The target was the UPF0102 protein I862_03975 from Alphaproteobacteria, possibly a single domain of it.

Target sequence: MLKSYQYGLRGEELGCEYLRSKGYKILSIRFKTAYGEIDIIACHEDTIIFTEVKARTKLKHYEVLSNKQIKRISQAANYYLAENSINDKDIRFDFILLEGNKVVSHIENAWEYAE

Starting antibody Fv: VH: EVQLQQSGPELVKPGASVKMSCKASGYIFIDYVMHWVKQKPGQGLEWIGYINLFLGIAKYNEKFKGKATLTSDKSSSTAYMELSSLTSEDSAVYYCARGTTFAYWGQGTLVTVSA VL: DIVMTQSPATLSVTPGDRVSLSCRASQSVRKNLHWYRQKSHESPRLLIKYASTLESGIPSRFSGSGSGSDFTLSINSVEPEDVGVYYCQNFYKRRATFGSGTKLEIK

A model of the two together, with the target as the first chain:
């Protein structure tokens, strides 16, 4: 029985387990920069995937990220790519929705890079 | 089973508009972008654009800006394309296709523009 | 943006032949190149994704190779049901472009 998870703190761990089960390689978790933080950075099918994890309220209330948050995540993603000398690979911004302790939706291309 | 069911054929007059639909089933509608593709009789495939179904934001091939408008209705899991100011050059089959690799396609909607 | 050039335009073959279809991108798309077959009166069907990965349910006689700007689709023993038009396509940095197609015919 896994007792290491706490409510709210298990989000990124559940997201990583889900992504690994789909064949993604996890590159970083909770990547912090002066610009912002990215919950999960992964690689899959020649693409770098920047993933945010949120608890889903209800489908009609899937508030996700403000424009300010999207800009901050975009700048943090830029920092990651530059620091790791990643120039040519495509990038993608995904969103994972949790309900309880389960991934209920994995939204590919959930938003676009924003300056 | 993933299915994309498109609306039936349209016979329209030059200068009019037409709106066609692509109803998705067998998966979570907002998880993937929806692409639209044009194919004139006896000719190749031409990408129109996609709609991010999570945010409701469309991206267009420059050639189709002002011609095509992509929208969606999350409650009915249906993507739409409207073509405006129709000419004979718009006579074609129009497809919807799901996701980054266009792995699933609708059956196509035939639009015929005749005087 | 990126131009996808396919050759030959038409290929007439005998069942059992090994064939290769060429696709050239005007700029590198890395491995972001996909192949589709469209049979008469049907929607396109994905065959190969990311240059070389066979899509589930596609016969193993199909294979893909290449990266960057030069790509090849191979059919190691053509069957009569393989007639149709073959398209390469890239979806890279949020834009897609299709090649002009190669029509495969049986003699």
């Amino acid at each position: 029985m896994l007792k290491s998870y706490q409510y709210g703190l298990r989000g990124e761990e559940l997201g990583c387990e889900y992504l690994r089960s789909k064949g993604y390689k996890i590159l970083s978790i909770r990547f912090k920069t002066a610009y912002g933080e990215i919950d999960i950075i992964a690689c899959h099918e020649d693409t770098i995937i920047f993933t945010e994890v949120k608890a889903r309220t209800k489908l009609k209330h899937y508030e996700v990220l403000s424009n300010k948050q999207i800009k901050r995540i975009s700048q943090a993603a830029n920092y990651y790519l530059a620091e790791n000398s990643i120039n040519d690979k495509d990038i993608r911004f995904d969103f994972i929705l949790l309900e309880g302790n389960k991934v209920v939706s994995h939204i590919e291309n959930a938003w676009e890079y924003a300056e | 089973e993933v299915q994309l069911q498109q609306s039936g054929p349209e016979l329209v007059k030059p200068g009019a508009s037409v709106k066609m639909s692509c109803k998705a089933s067998g998966y979570i509608f907002i998880d993937y972008v929806m692409h639209w593709v044009k194919q004139k009789p006896g000719q190749g495939l031409e990408w129109i654009g996609y709609i991010n179904l999570f945010l409701g934001i469309a991206k267009y091939n420059e050639k189709f800006k002002g011609k095509a408008t992509l929208t969606s209705d999350k409650s009915s899991s249906t993507a739409y394309m409207e073509l405006s100011s129709l000419t004979s050059e718009d006579s074609a089959v129009y497809y919807c296709a799901r996701g980054t690799t266009f792995a699933y396609w609708g059956q196509g909607t035939l639009v015929t523009v005749s005087a | 943006d990126i131009v996808m050039t396919q050759s030959p335009a038409t290929l007439s073959v005998t069942p059992g032949d090994r064939v290769s279809l060429s696709c050239r991108a005007s700029q590198s798309v890395r491995k972001n190149l996909h192949w589709y077959r469209q049979k008469s009166h049907e929607s396109p069907r994905l065959l190969i994704k990311y240059a070389s990965t066979l899509e589930s349910g596609i016969p193993s006689r199909f294979s893909g190779s290449g990266s960057g700007s030069d790509f090849t689709l191979s059919i190691n023993s053509v069957e009569p049901e393989d007639v149709g038009v073959y398209y390469c396509q890239n979806f890279y940095k949020r834009r897609a472009t299709f090649g002009s197609g190669t029509k495969l015919e049986i003699k």

The site comprised an acidic loop at Glu45 and Asp46, the segment around Asp88 to Asp90, and a strand and loop running from Val104 to Glu112. Each chain is numbered sequentially. Antibody residues are marked heavy or light, and unmarked residues belong to the target. All structures and outcomes were computed, and none was tested by experiment. Each mutant was made from, and compared with, the best design so far, called the incumbent.

The first mutant was heavy D31L/K59R. Heavy Asp31 had hydrogen-bonded to Ser105, lain against His106 and Ile107, and paired its backbone with that of Glu108, while heavy Lys59 had touched Glu112. Predicted binding was greatly reduced. No reliable pose emerged, possibly because leucine could not replace the polar bond to Ser105, although the two mutations were not separated.

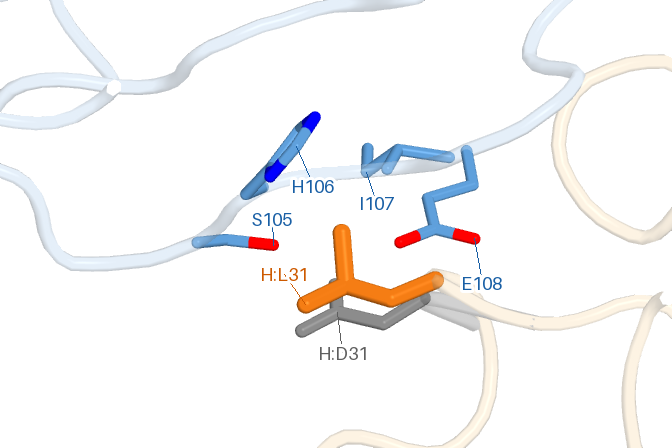
Heavy D31L is overlaid on the earlier pose beside Ser105 to Glu108, with the old side chain gray, the new one orange and target residues blue. Dashes in these pictures mark polar contacts in a single prediction; a bond that most other predictions lack is treated as absent in the text.

Light K49G/Y92H altered light Lys49, which formed a salt bridge with Glu45, and light Tyr92, which bonded to the Asp88 backbone and rested on Asp90. The calculation strongly disfavored it. The glycine made no lasting contact and the histidine only grazed the two aspartates, so either loss could have been responsible.

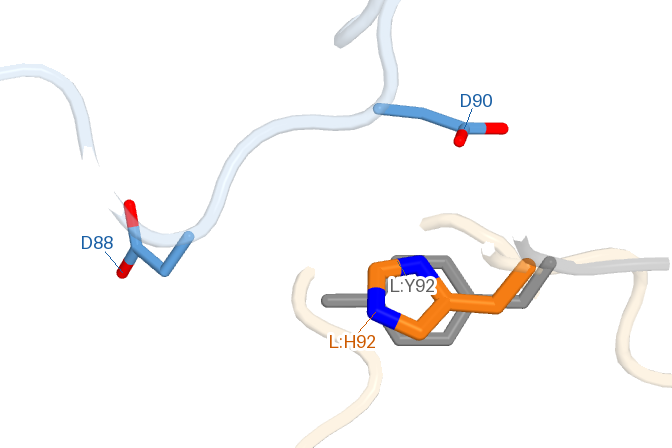
Light Y92H is shown with Asp88 and Asp90.

Next came light R30L/N32K. Light Arg30 had touched Asp88 and formed a salt bridge with Asp46, but lay near the like charge of Lys89. Light Asn32 had scarcely reached Asp46. Predicted binding improved, and this mutant became the incumbent. Light Leu30 settled against Asp46 and Lys89, while light Lys32 hydrogen-bonded to Thr47 and formed a salt bridge with Asp90. The light Lys31 backbone gained a bond to Asp46, although light Tyr92 lost its bond to Asp88. Together, the mutations seemed to move a positive charge from a mixed environment to a more suitable one.

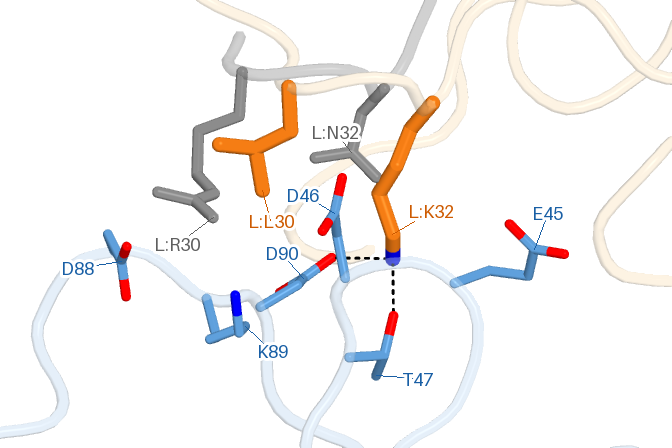
Light R30L/N32K is shown with Glu45 to Thr47 and Asp88 to Asp90.

Heavy D31I changed only the aspartate that engaged Ser105, His106 and the Glu108 backbone. Predicted binding fell sharply, and the complex could not be modelled with confidence. As with leucine, a nonpolar side chain could not accept the serine's hydrogen bond, suggesting that this strand needed a polar partner.

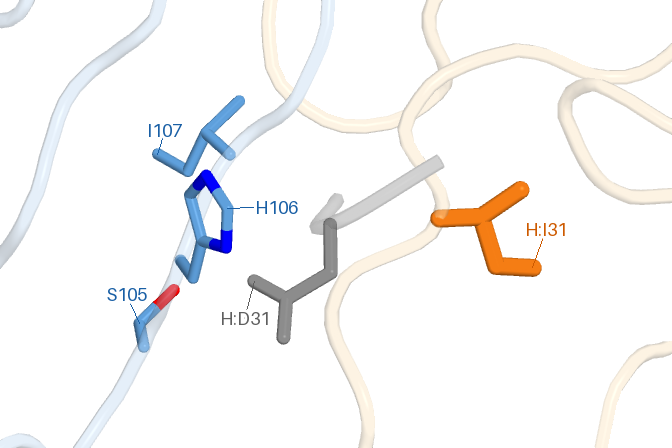
Heavy D31I is overlaid on the earlier pose beside Ser105, His106 and Ile107.

In light L30W/Y50I, the outgoing leucine had rested on Asp46 and Lys89, and the tyrosine on Glu45. The calculation disfavored the pair. Light Ile50 still touched Glu45, but light Trp30 engaged Asp88 instead of the leucine's partners, and heavy Asn52 lost its bond to the Ala110 backbone. The bulky ring may have shifted the fit, though its effect was not isolated.

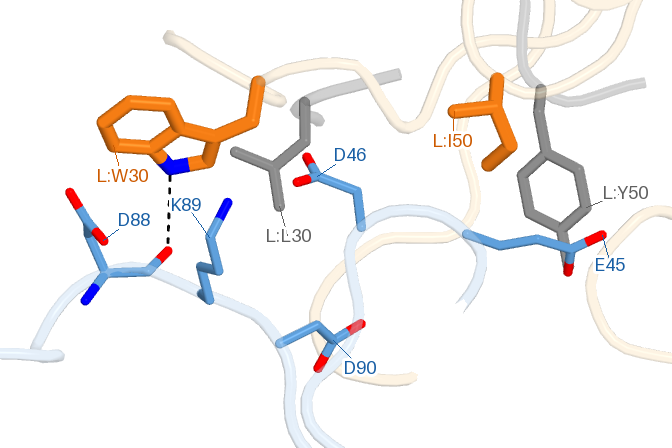
Light L30W/Y50I is shown with Glu45, Asp46 and Asp88 to Asp90.

Light L30N put a polar amide in place of the same leucine beside Asp46 and Lys89. Predicted binding was reduced. The asparagine bonded to the Asp88 backbone, but light Lys31 lost its bond to Asp46 and light Lys32 no longer lay against Asp90. The new hydrogen bond apparently did not repay the disturbance to its neighbors.

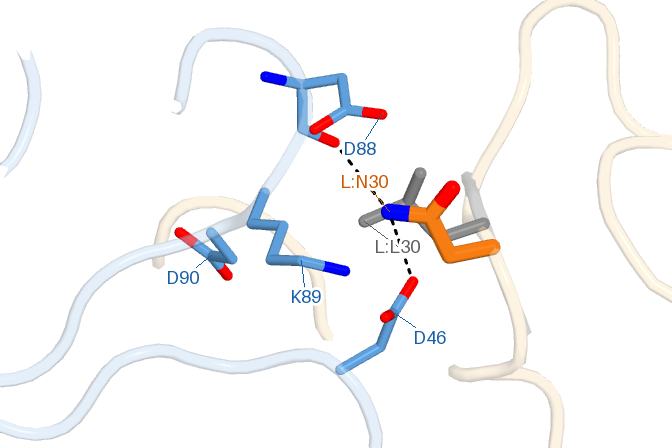
Light L30N is shown with Asp46 and Asp88 to Asp90.

Heavy I30S replaced an isoleucine that leaned on Ile107. This mutant was disfavored by the calculation. Serine hardly reached Ile107, so the likely cost was the loss of hydrophobic contact with the strand.

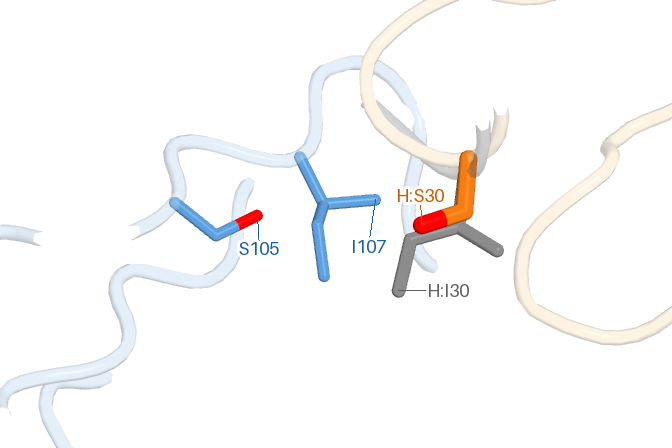
Heavy I30S is shown with Ser105 and Ile107.

Light L30G removed the side chain that touched Asp46 and Lys89. The result was weaker predicted binding. Glycine only brushed Asp46, and the light Lys31 backbone bond disappeared again. Leucine probably both filled space and held its loop in position.

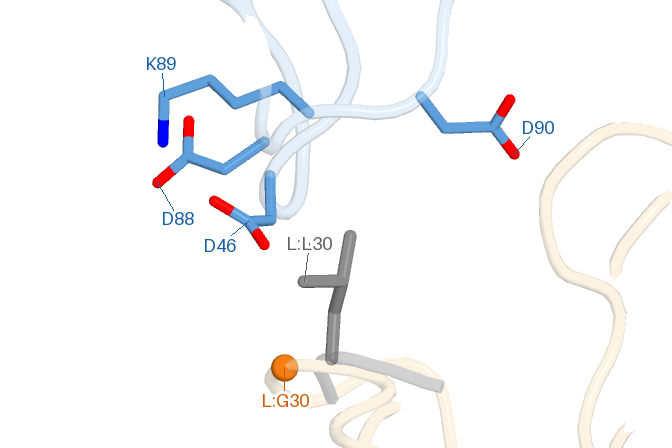
Light L30G is shown with Asp46 and Asp88 to Asp90.

Heavy N52H was combined with light Y50A. The asparagine had bonded to the backbone at Asn109 and Ala110, and the tyrosine had covered Glu45. The calculation strongly disfavored the combination and gave no dependable pose. A rigid histidine ring may have fitted poorly, or alanine may have left too little surface against Glu45.

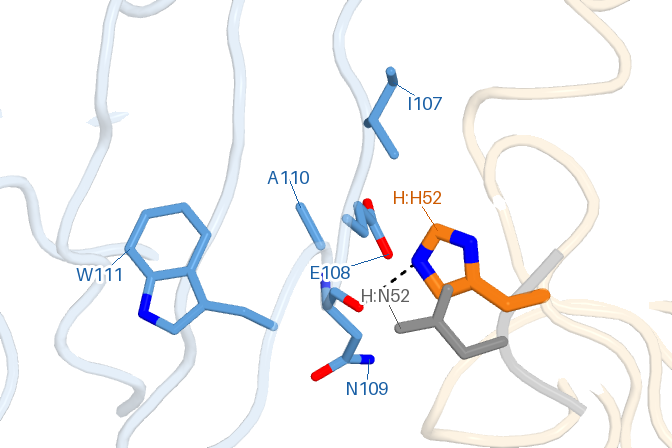
Heavy N52H is shown with Ile107 to Trp111.

Heavy D31E with light L30E lengthened the acid bonded to Ser105 and put a charge in place of the leucine on Asp46 and Lys89. Predicted binding declined. Heavy Glu31 kept the aspartate's contacts, whereas light Glu30 sat close to the negative Asp46, and nearby light-chain contacts with Asp46 and Asp90 were lost. Repulsion at light position 30 was therefore the more plausible cause.

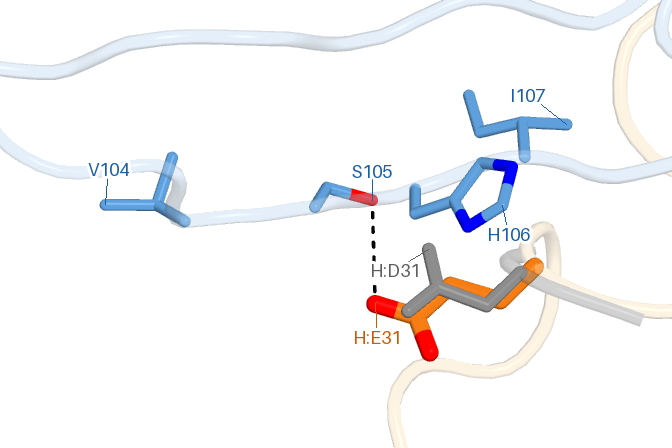
Heavy D31E is shown with Val104 to Ile107.

Heavy Y32S exchanged a ring lying against Glu108 for a small polar group. Predicted binding was much reduced. No trustworthy pose was found, suggesting that the tyrosine supported the interface or the shape of its own loop.

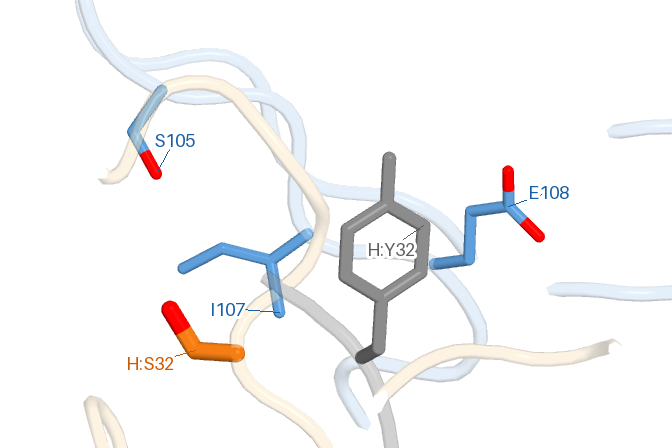
Heavy Y32S is shown with Ser105, Ile107 and Glu108.

Heavy Y50F deleted the hydroxyl that hydrogen-bonded to Glu112. Predicted binding was essentially unchanged, and the incumbent was kept. Phenylalanine had no consistent contact with the target, so the bond had apparently been worth little, perhaps because water could satisfy the glutamate equally well.

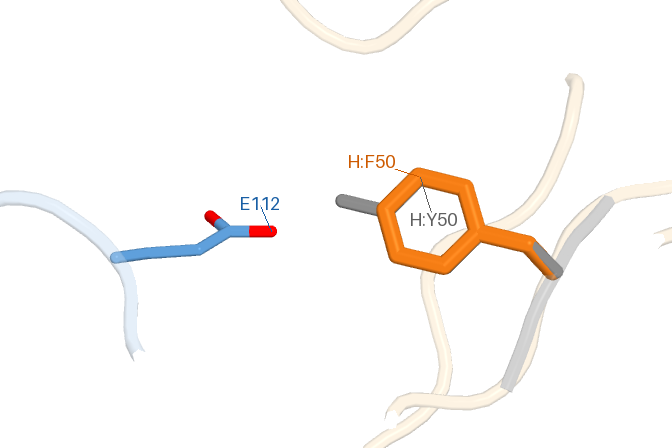
Heavy Y50F is shown with Glu112.

Light Y50R offered a positive charge where tyrosine had rested on Glu45. It was heavily disfavored by the calculation. Arginine did form a salt bridge with Glu45, but light Lys31 lost its bond to Asp46 and light Arg94 its salt bridge with Glu112. A local charge match seemed to have come at the expense of the wider fit.

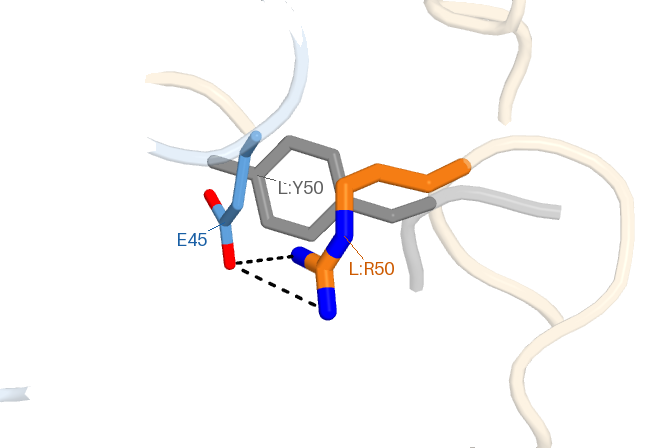
Light Y50R is shown with Glu45.

Heavy V33L enlarged a valine that only just reached Asn109 in the incumbent. The calculation favored this mutant, and it was carried forward. Leucine lay against Asn109, its extra length presumably closing a small gap without adding a polar group that needed a partner.

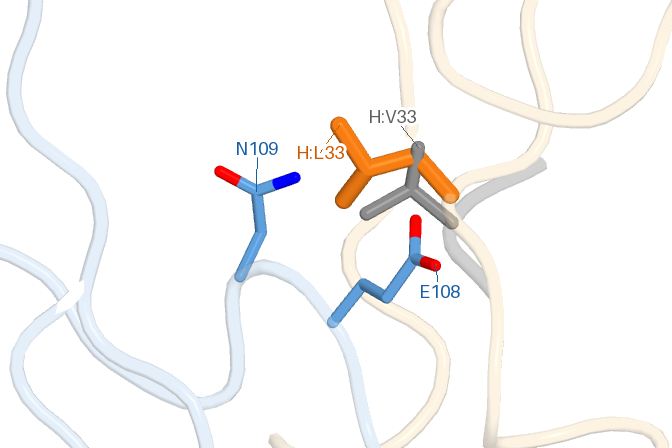
Heavy V33L is shown with Glu108 and Asn109.

Heavy N52K was paired with light K31R. The asparagine had bonded to the Asn109 and Ala110 backbone, and the lysine had used its own backbone to bond to Asp46. Predicted binding stayed about the same, and neither mutation was retained. Heavy Lys52 kept the Asn109 bond and formed a salt bridge with Glu112. Light Arg31 added salt bridges with Glu45 and Asp46, while heavy Ile28 left Ser105. The cost of stripping water from these charges may have offset their attraction.

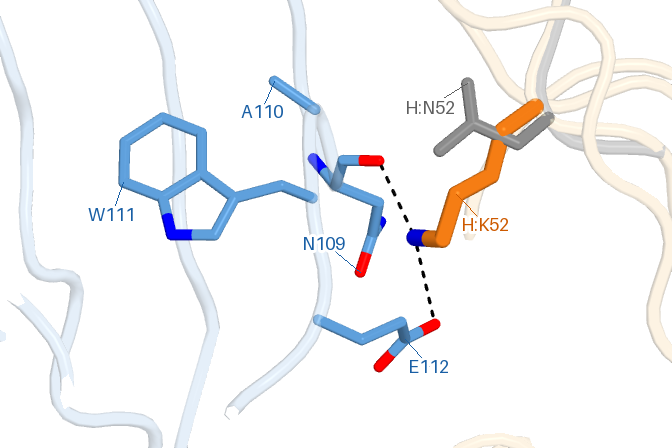
Heavy N52K is shown with Asn109 to Glu112.

Heavy N52G with light F91M removed the same backbone-binding asparagine and replaced a phenylalanine that had no persistent target contact. Predicted binding was improved, making this the new incumbent. The glycine made no stable contact, and the methionine only skimmed Asp90. Elsewhere, heavy Thr100 gained a hydrogen bond to Glu108, heavy Lys59 met Glu112 and light Leu30 reached Asp88, although light Arg94 lay less closely against Glu112. The mutated residues' own contacts did not explain the gain. Either mutation might have let the surrounding loops settle better.

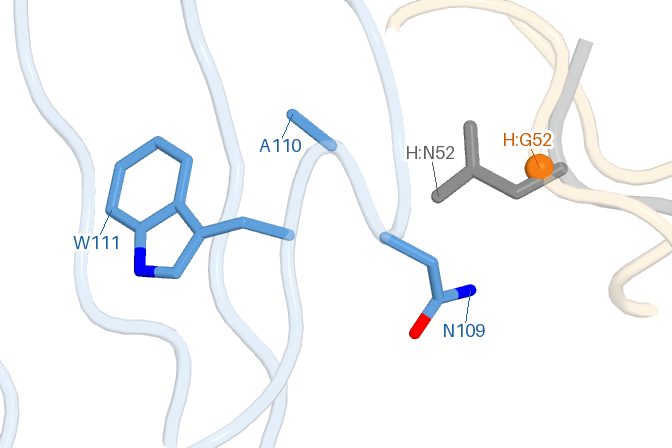
Heavy N52G is shown with Asn109, Ala110 and Trp111.

Heavy I28F with light K32Q changed the isoleucine resting on Ser105 and the lysine that engaged Thr47 and Asp90. The calculation disfavored this mutant. Heavy Phe28 made only a glancing contact with Val104. Light Gln32 kept the Thr47 bond and added one to the Glu45 backbone, but could not form the Asp90 salt bridge, and neighboring contacts with Asp46 were lost. Both mutations may have contributed.

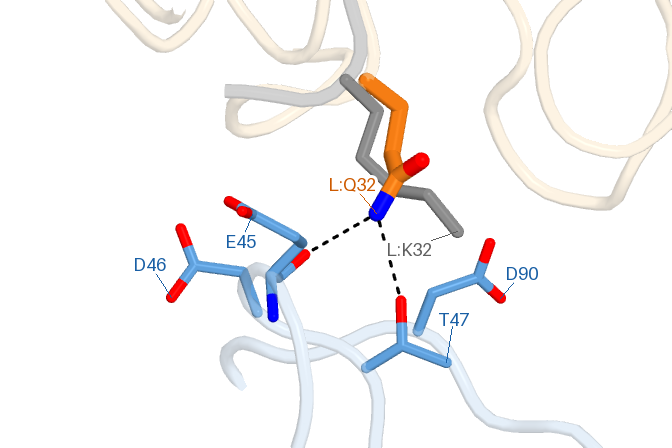
Light K32Q is shown with Glu45, Asp46, Thr47 and Asp90.

The best design overall carried heavy V33L/N52G and light R30L/N32K/F91M. Its interface was modelled with confidence, and its predicted binding was greatly improved over the start.

Final sequence: VH: EVQLQQSGPELVKPGASVKMSCKASGYIFIDYLMHWVKQKPGQGLEWIGYIGLFLGIAKYNEKFKGKATLTSDKSSSTAYMELSSLTSEDSAVYYCARGTTFAYWGQGTLVTVSA VL: DIVMTQSPATLSVTPGDRVSLSCRASQSVLKKLHWYRQKSHESPRLLIKYASTLESGIPSRFSGSGSGSDFTLSINSVEPEDVGVYYCQNMYKRRATFGSGTKLEIK

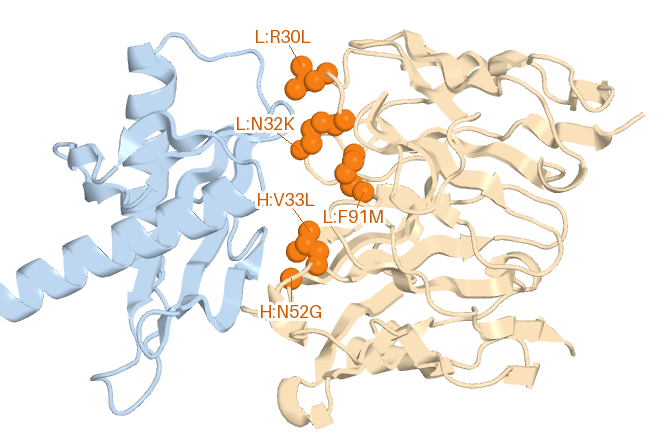
The whole final complex is shown with the target pale blue, the antibody pale orange and the side chains that differ from the start as orange spheres.

Along the target's Ser105 to Asn109 segment, the predictions favored a hydrophobic residue at heavy 30, a hydrogen-bonding aspartate at heavy 31, tyrosine at heavy 32 and leucine at heavy 33. Heavy Phe54 and Leu55 covered the adjoining hydrophobic surface, including Phe95 and Trp111, but were never varied. At the acidic patch, the favored arrangement was leucine at light 30, tyrosine at light 50 and a lysine at light 32 that reached Thr47 and Asp90. Heavy 52 could be as small as glycine, at least alongside light Met91, and the heavy Tyr50 hydroxyl was dispensable.

The calculations argued against nonpolar residues at heavy 31, serine at heavy 30 or 32, glycine or asparagine at light 30, and arginine at light 50. Paired mutations also cast doubt on an acid beside Asp46 and on giving up light Lys49 and Tyr92 together. Despite the many acidic residues at this site, extra salt bridges alone did not improve predicted binding, and the favored designs combined well-placed charge with close side-chain fit.